Antibody variants against a Paraburkholderia HPr family phosphocarrier protein

The starting design is an antibody Fv that lies mainly across the beta strands of its target, an HPr family phosphocarrier protein from Paraburkholderia.

Target sequence: MVVMEGWVEVDRRWGRPGYEPTTVACIASGFVSEIVCFANGRFVNGKDAMSVMSLRVRPGTEVRIVATGPDEAAAVQAVCEVLGPQRAAADVYRQTC

Starting design: VH: QVQLQESGPGLVKPSETLSLTCTVSGFISINIRWHWVRQAPGKGLEWLGVISRRGRTNYNTPFTSRLTISVDTSKNQFSLKLSSVTAADTAVYYCARYGPRGDYHWGQGTLVTVSS VL: EIVLTQSPDFQSVTPKEKVTITCRASQSVYIFLHWYQQKPDQSPKLLIKHASILASGIPSRFSGSGSGTDFTLTINSLEAEDAATYYCQQDRLRQYTFGQGTKLEIK

Folding the sequences together gives this model.
Amino acid sequence: MVVMEGWVEVDRRWGRPGYEPTTVACIASGFVSEIVCFANGRFVNGKDAMSVMSLRVRPGTEVRIVATGPDEAAAVQAVCEVLGPQRAAADVYRQTC
Amino acid sequence: QVQLQESGPGLVKPSETLSLTCTVSGFISINIRWHWVRQAPGKGLEWLGVISRRGRTNYNTPFTSRLTISVDTSKNQFSLKLSSVTAADTAVYYCARYGPRGDYHWGQGTLVTVSS
Amino acid sequence: EIVLTQSPDFQSVTPKEKVTITCRASQSVYIFLHWYQQKPDQSPKLLIKHASILASGIPSRFSGSGSGTDFTLTINSLEAEDAATYYCQQDRLRQYTFGQGTKLEIK
Repeated sequence: MVVMEGWVEVDRRWGRPGYEPTTVACIASGFVSEIVCFANGRFVNGKDAMSVMSLRVRPGTEVRIVATGPDEAAAVQAVCEVLGPQRAAADVYRQTC
Repeated sequence: QVQLQESGPGLVKPSETLSLTCTVSGFISINIRWHWVRQAPGKGLEWLGVISRRGRTNYNTPFTSRLTISVDTSKNQFSLKLSSVTAADTAVYYCARYGPRGDYHWGQGTLVTVSS
Repeated sequence: EIVLTQSPDFQSVTPKEKVTITCRASQSVYIFLHWYQQKPDQSPKLLIKHASILASGIPSRFSGSGSGTDFTLTINSLEAEDAATYYCQQDRLRQYTFGQGTKLEIK
């Protein structure tokens, strides 16, 4: 079994439309890989919006993303881009969700 | 291949500040974590702290008052400063890079001796 | 703060025999437990990542198991070059710690 990991600092826009738990879960659900998000001493299924909300992240929180599956690299990249400061790719994801 | 090389003085006087630099060849991404680890002669490995490319740090609890880790992305370098050293701080100091597959790549280590 | 306790501290083992080293965490680290081998005057070398995944280039006689708090490193048929010190290491919650080490010698 292979895993891919990434760390991302939550962008200052977290909590605005398109920068929220439902956005993360929607993007994550587009991947075959299992996706787990770690923050604030908790870990949750990244494909479940209620679970992502339970992490209680704020701008500046560092989130660890672990993906396991055939598209794990793309999954980690996509979730990190949605949570973090990189905008161009994240805007494409938001448009499809 | 990413290479890491520690550099700095091999001898530091008690009560002074130990200062080391790790030079990294290759690309530094926002997903990479950089660690300092040390090993006193004949002893086990001791994690000191970690820094991200953006400068976010976390230190091992015993070192929070004495340790500063910093990064200079323009030079592909990150640094360690450990203040108020004693003989107990004599060790081989390693820098290490966290990789996206959950693997760590280590430098060769540099011995720092704390002696009068 | 997560403390890792290895057992045994030292073991002298006959070649070709099976070796088991344990690592116990003071609180759950889930799968975020890794094993390293270190020979004298060398940097640590990763053997096992995420409790059970063999690192690239590591012989298949090495294996890892466990999750949560109890982890095991196994060497199924000890070779002379396996004489080294072995460390477990965890990286849950950004508090990275090492076990105290287990030194293996060949009889």

Numbering is sequential along each chain. VH Arg33, Arg56 and Arg101 form salt bridges with target Glu62, Glu9 and Glu72, respectively, and VH Pro100 hydrogen-bonds to target Glu5, backbone to backbone. VL covers target Phe38 and Phe43, while VL Asp91 pairs with target Arg64.

Each step alters the parent sequence, meaning the best design so far. All structures and outcomes are computed predictions, assessed at the interface, rather than measurements.

What happens when VH N31W is combined with VL Y30K?

The pair is predicted to weaken binding and is dropped. In the parent sequence, VH Asn31 grazes target Gly6 and Trp7, and VL Tyr30 rests on target Phe43. The variant cannot be placed reliably, so crowding by tryptophan and loss of an aromatic contact are only possible causes.

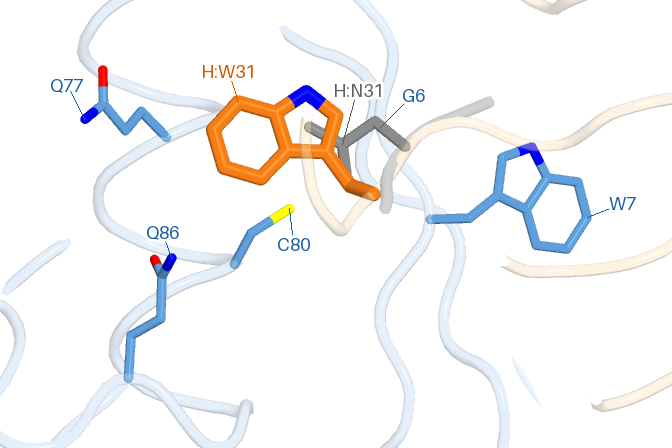
VH N31W near target Gly6, Trp7 and Cys80, with the old side chain gray, the new one orange and target residues blue. Each close-up shows one of several predicted models, with close polar atoms joined by dashes; the text counts only contacts that most of the models share.

How does VL L93N fare?

Predicted binding is essentially unchanged, and leucine stays. VL Leu93 lies against target Gly41, while the asparagine's position is uncertain. This contact with a glycine seems to contribute little.

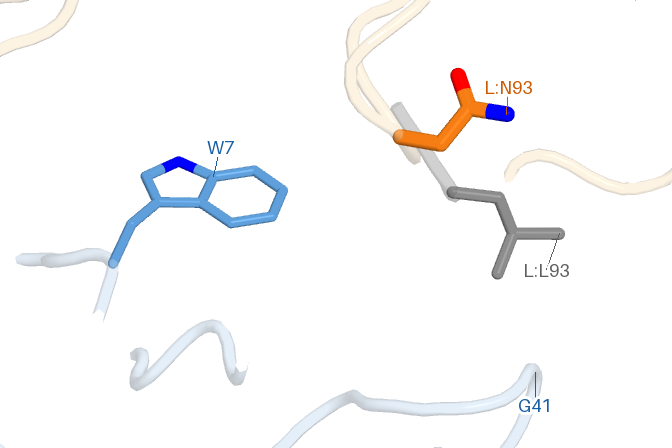
VL L93N beside target Trp7 and Gly41.

What do VH R56Y and VH Y98V do together?

They make a poorer predicted binder and are set aside. VH Arg56 pairs with target Glu9 and bonds to the Gly60 backbone, while VH Tyr98 bonds to target Glu5 and touches Trp7. No dependable model shows the replacements. Losing the arginine's charge could matter, but neither change is tested alone.

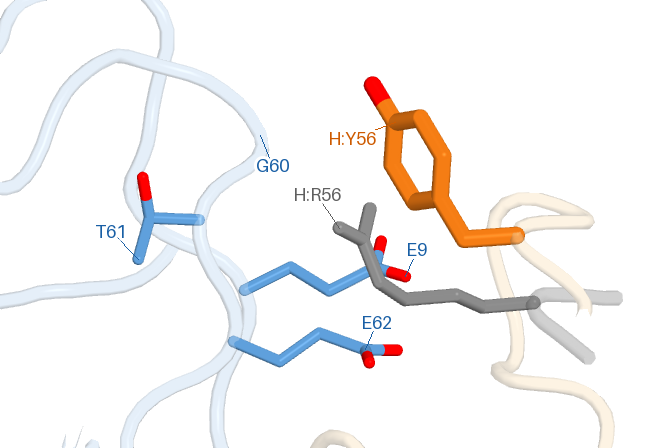
VH R56Y with target Glu9, Gly60 and Glu62.

What follows from VL H50Y with VL R92Q?

This step is predicted to strengthen binding, and both changes enter the parent sequence. Like the histidine, VL Tyr50 touches target Val3 and hydrogen-bonds to Glu5. VL Gln92 gives up the arginine's bond to the target Gly41 backbone and only brushes Phe38, Phe43 and Arg64. Elsewhere, VH Tyr98 gains a hydrogen bond to target Arg64, suggesting a better fit, although this step cannot separate the two changes.

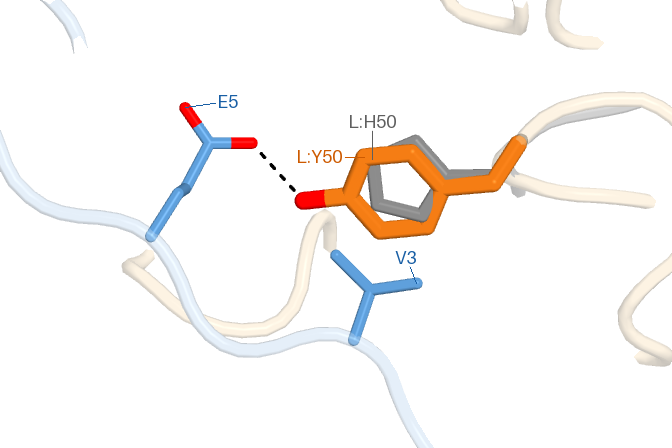
VL H50Y beside target Val3 and Glu5.

What about VH R101F with VL Q92V?

The result is a far poorer predicted binder and is discarded. VH Arg101 lies along target Met4 and forms a salt bridge with Glu72, which phenylalanine cannot do. The new arrangement is uncertain, and replacing the lightly engaged VL Gln92 may also contribute.

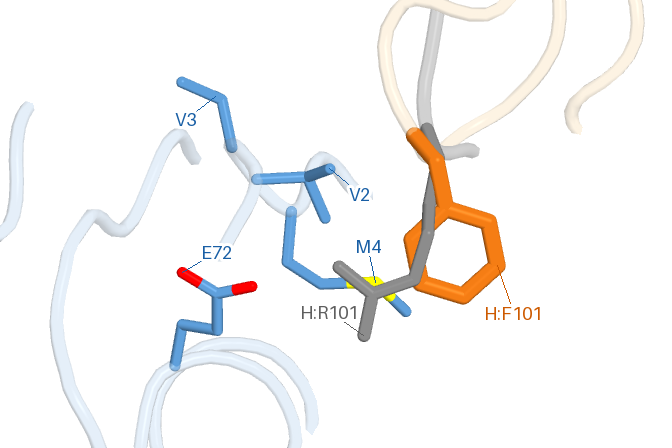
VH R101F near target Met4 and Glu72.

What does VH R101E do alone?

It is predicted to weaken binding greatly, so arginine remains. There is no trustworthy structure for the variant, but the change would replace attraction to target Glu72 with repulsion. Both substitutions at this position are consistent with a need for positive charge.

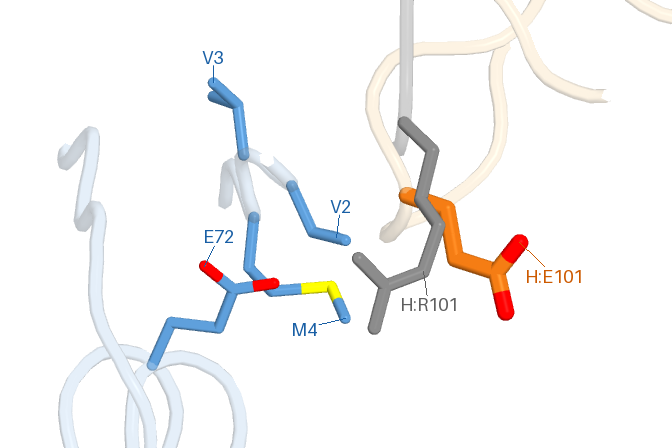
VH R101E near target Met4 and Glu72.

How does VL Y30I compare?

It is a poorer predicted binder and is not kept. VL Tyr30 now spans target Val36, Phe38 and Phe43, whereas isoleucine reaches only the phenylalanines. VL Arg94 gains contact with target Trp7, but that apparently does not make up for losing the ring's broad surface.

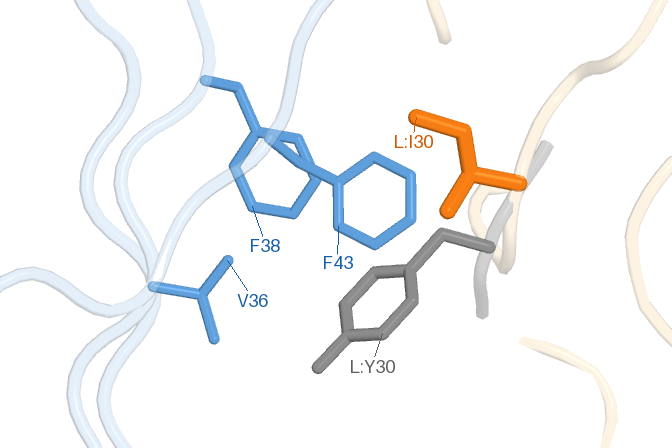
VL Y30I against target Val36, Phe38 and Phe43.

And VL Y30D?

This change is predicted to weaken binding sharply, and tyrosine stays. Aspartate cannot be positioned with confidence. A short, charged side chain probably covers little of target Val36, Phe38 and Phe43, and is costly to bury against them.

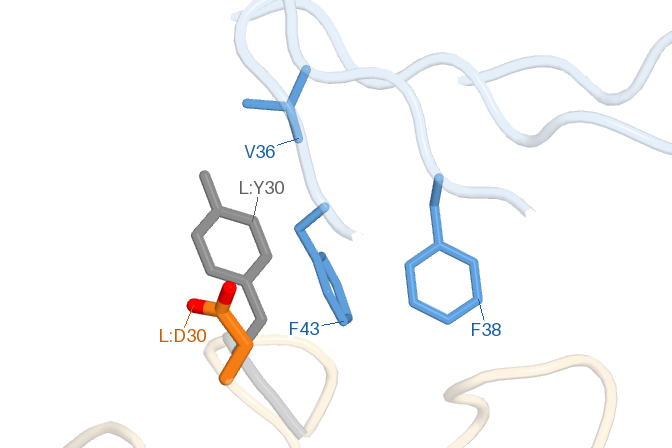
VL Y30D with target Val36, Phe38 and Phe43.

What comes of pairing VH N31M with VH Y98D?

Predicted binding stays about level, and the parent sequence stands. VH Asn31's hydrogen bond to the target Trp7 backbone gives way to a methionine contact with Gly6. VH Tyr98 bonds to target Glu5 and Arg64, whereas aspartate finds no lasting partner. The contacts do not explain why these losses are tolerated.

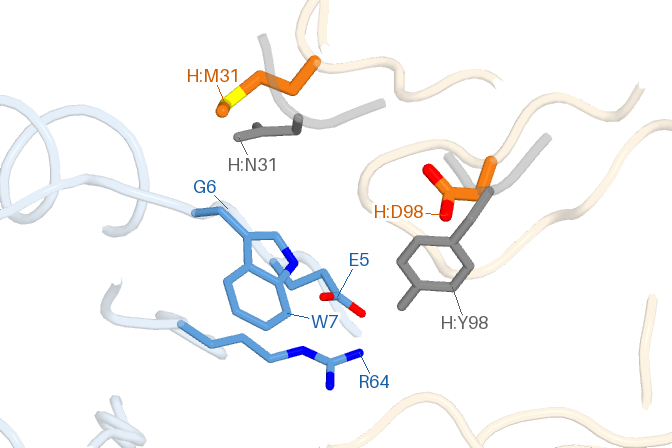
VH N31M and VH Y98D with target Glu5, Gly6, Trp7 and Arg64.

What if VH N31S accompanies VL Y50H?

Together they are predicted to weaken binding, and neither is retained. In the parent sequence, VH Asn31 bonds to the target Trp7 backbone, and VL Tyr50 meets target Val3 and Glu5. The shorter replacements may reach these partners less well, but their placement is unresolved and either could be responsible.

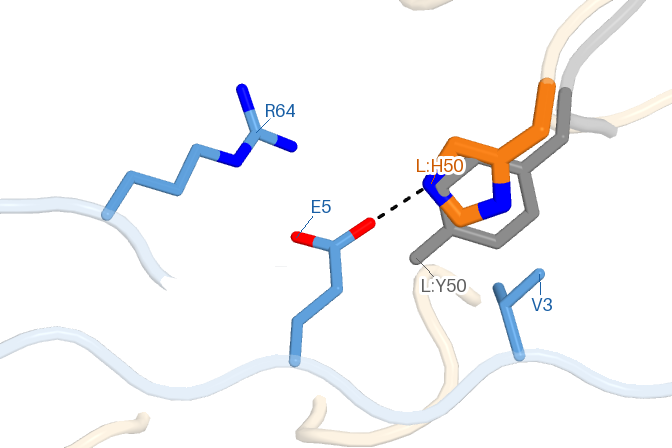
VL Y50H near target Val3, Glu5 and Arg64.

How does the design respond to VH I32D with VL R94N?

It becomes a far better predicted binder, and both changes carry forward. Neither residue at VH position 32 holds a stable contact with the target. VL Arg94 loses its salt bridge to target Glu62, and asparagine makes no persistent contact in its place. The contacts leave the gain unexplained, though reducing the positive charge of these arginine-rich loops might help.

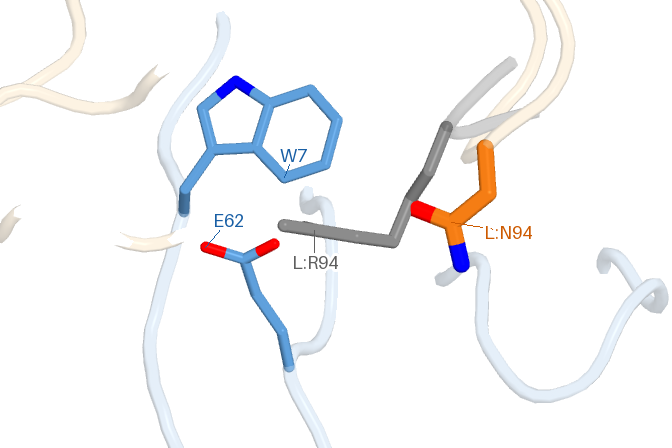
VL R94N with target Trp7 and Glu62.

What is the effect of VL Q92R?

Predicted binding hardly moves, so glutamine stays. VL Gln92 skims target Phe43 and Arg64, while arginine leans on Phe43 and regains the bond to the Gly41 backbone. This tie suggests that VL H50Y supplies the gain in its earlier pairing with VL R92Q, although the parent sequence now differs.

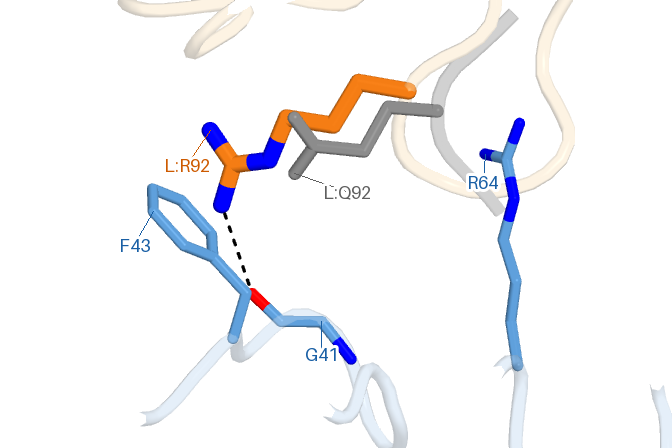
VL Q92R beside target Gly41, Phe43 and Arg64.

Where does VL F32L lead?

It is predicted to strengthen binding and joins the parent sequence. Leucine keeps the phenylalanine's contacts with target Phe38 and Arg64 but no longer reaches Val66. A smaller hydrophobic side chain may let the surrounding loop settle more comfortably.

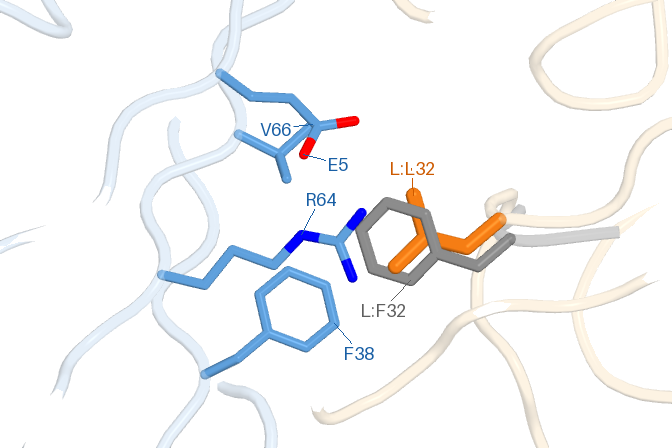
VL F32L among target Phe38, Arg64 and Val66.

What happens with VH Y98H and VL L32W?

The variant is a poorer predicted binder and is left behind. VH His98 touches target Trp7 but lacks the tyrosine's bonds to Glu5 and Arg64. VL Trp32 keeps the leucine's partners, adds target Phe43 and Val66, and bonds to Glu5. Meanwhile, VL Tyr30 loses a hydrogen bond to target Glu34, VL Ser28 leaves target Phe43, and VH Asn31 no longer rests against target Trp7. The bulky ring may displace its neighbors, though the VH change could share the cost.

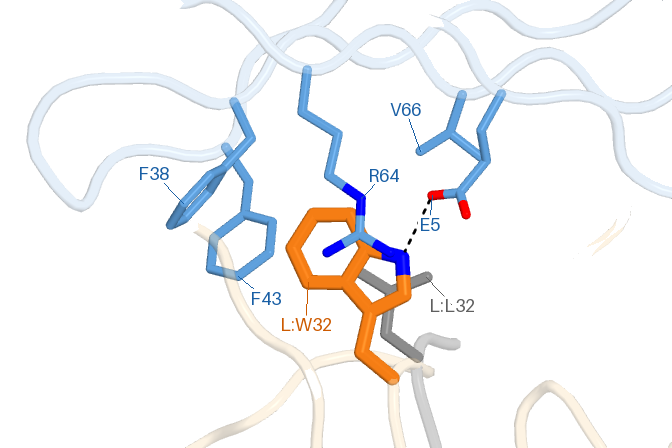
VL L32W among target Glu5, Phe38, Phe43, Arg64 and Val66.

How does VL Y30R turn out?

It is predicted to weaken binding substantially and is rejected. Arginine still touches target Val36 and Phe43 but loses the tyrosine's contact with Phe38 and its bond to Glu34. VL Asp91 also ends up near the similarly charged target Glu5. Length alone seems no substitute for a flat ring tipped with a hydroxyl.

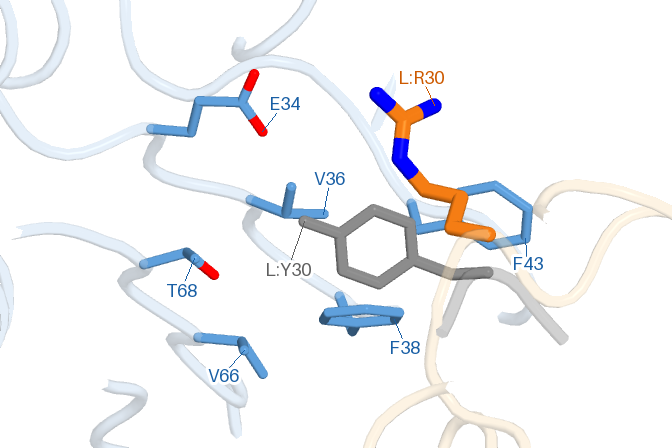
VL Y30R with target Glu34, Val36, Phe38 and Phe43.

What does VH N31L do?

It gives a far poorer predicted binder, so asparagine remains. VH Asn31 nestles against target Gly6 and Trp7 and bonds to the Trp7 backbone, while leucine only grazes these residues and Cys80. Also lost are the bonds from VH Tyr98 to target Arg64 and from VH Arg101 to the target Val3 backbone, plus VL Leu93's contact with target Phe38. Since methionine is tolerated here alongside VH Y98D, leucine's branched shape may matter as well as the missing hydrogen bond.

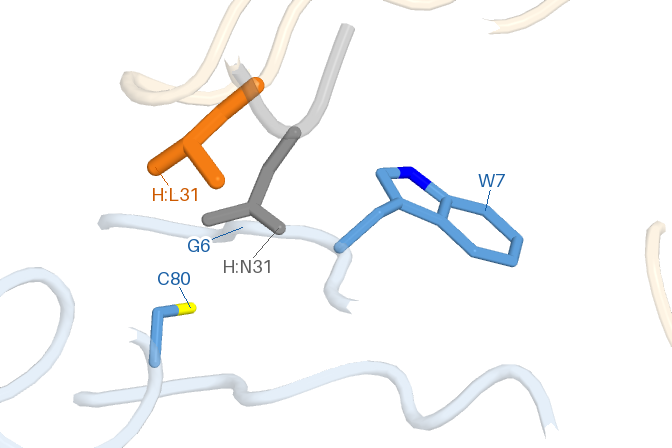
VH N31L near target Gly6, Trp7 and Cys80, with the old binder overlaid on the new pose.

Which design ranks highest overall?

It carries VH I32D with VL F32L, H50Y, R92Q and R94N. It is a far better predicted binder than the start, and its interface is modelled with confidence.

Final design: VH: QVQLQESGPGLVKPSETLSLTCTVSGFISINDRWHWVRQAPGKGLEWLGVISRRGRTNYNTPFTSRLTISVDTSKNQFSLKLSSVTAADTAVYYCARYGPRGDYHWGQGTLVTVSS VL: EIVLTQSPDFQSVTPKEKVTITCRASQSVYILLHWYQQKPDQSPKLLIKYASILASGIPSRFSGSGSGTDFTLTINSLEAEDAATYYCQQDQLNQYTFGQGTKLEIK

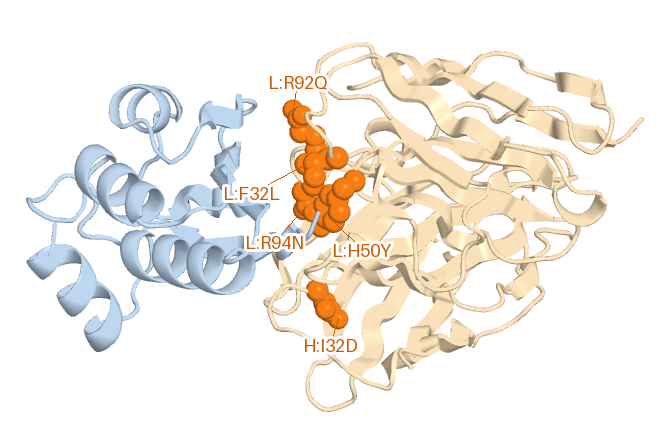
The whole final complex, with the target pale blue, the binder pale orange and side chains that differ from the start as orange spheres.

What does this target want from a binder?

The predictions most clearly favor a positive side chain at VH 101 facing target Glu72, tyrosine at VL 30 across target Val36, Phe38 and Phe43, and a medium-sized hydrophobic residue at VL 32. They prefer asparagine to leucine at VH 31, beside the target Trp7 backbone. Paired changes support tyrosine at VL 50, near target Glu5, and VH Asp32 together with VL Asn94.

VH Arg33, VH Arg56 and VL Asp91 supply salt bridges, and VH Tyr98 and Pro100 supply hydrogen bonds, though none is tested alone. VL 92 and 93 appear more tolerant.

The predictions disfavor reversing the charge at VH 101, putting either charge at VL 30 and, less certainly, adding bulk at VL 32. They appear to reward a side chain's fit with its surroundings more than the number of contacts it makes.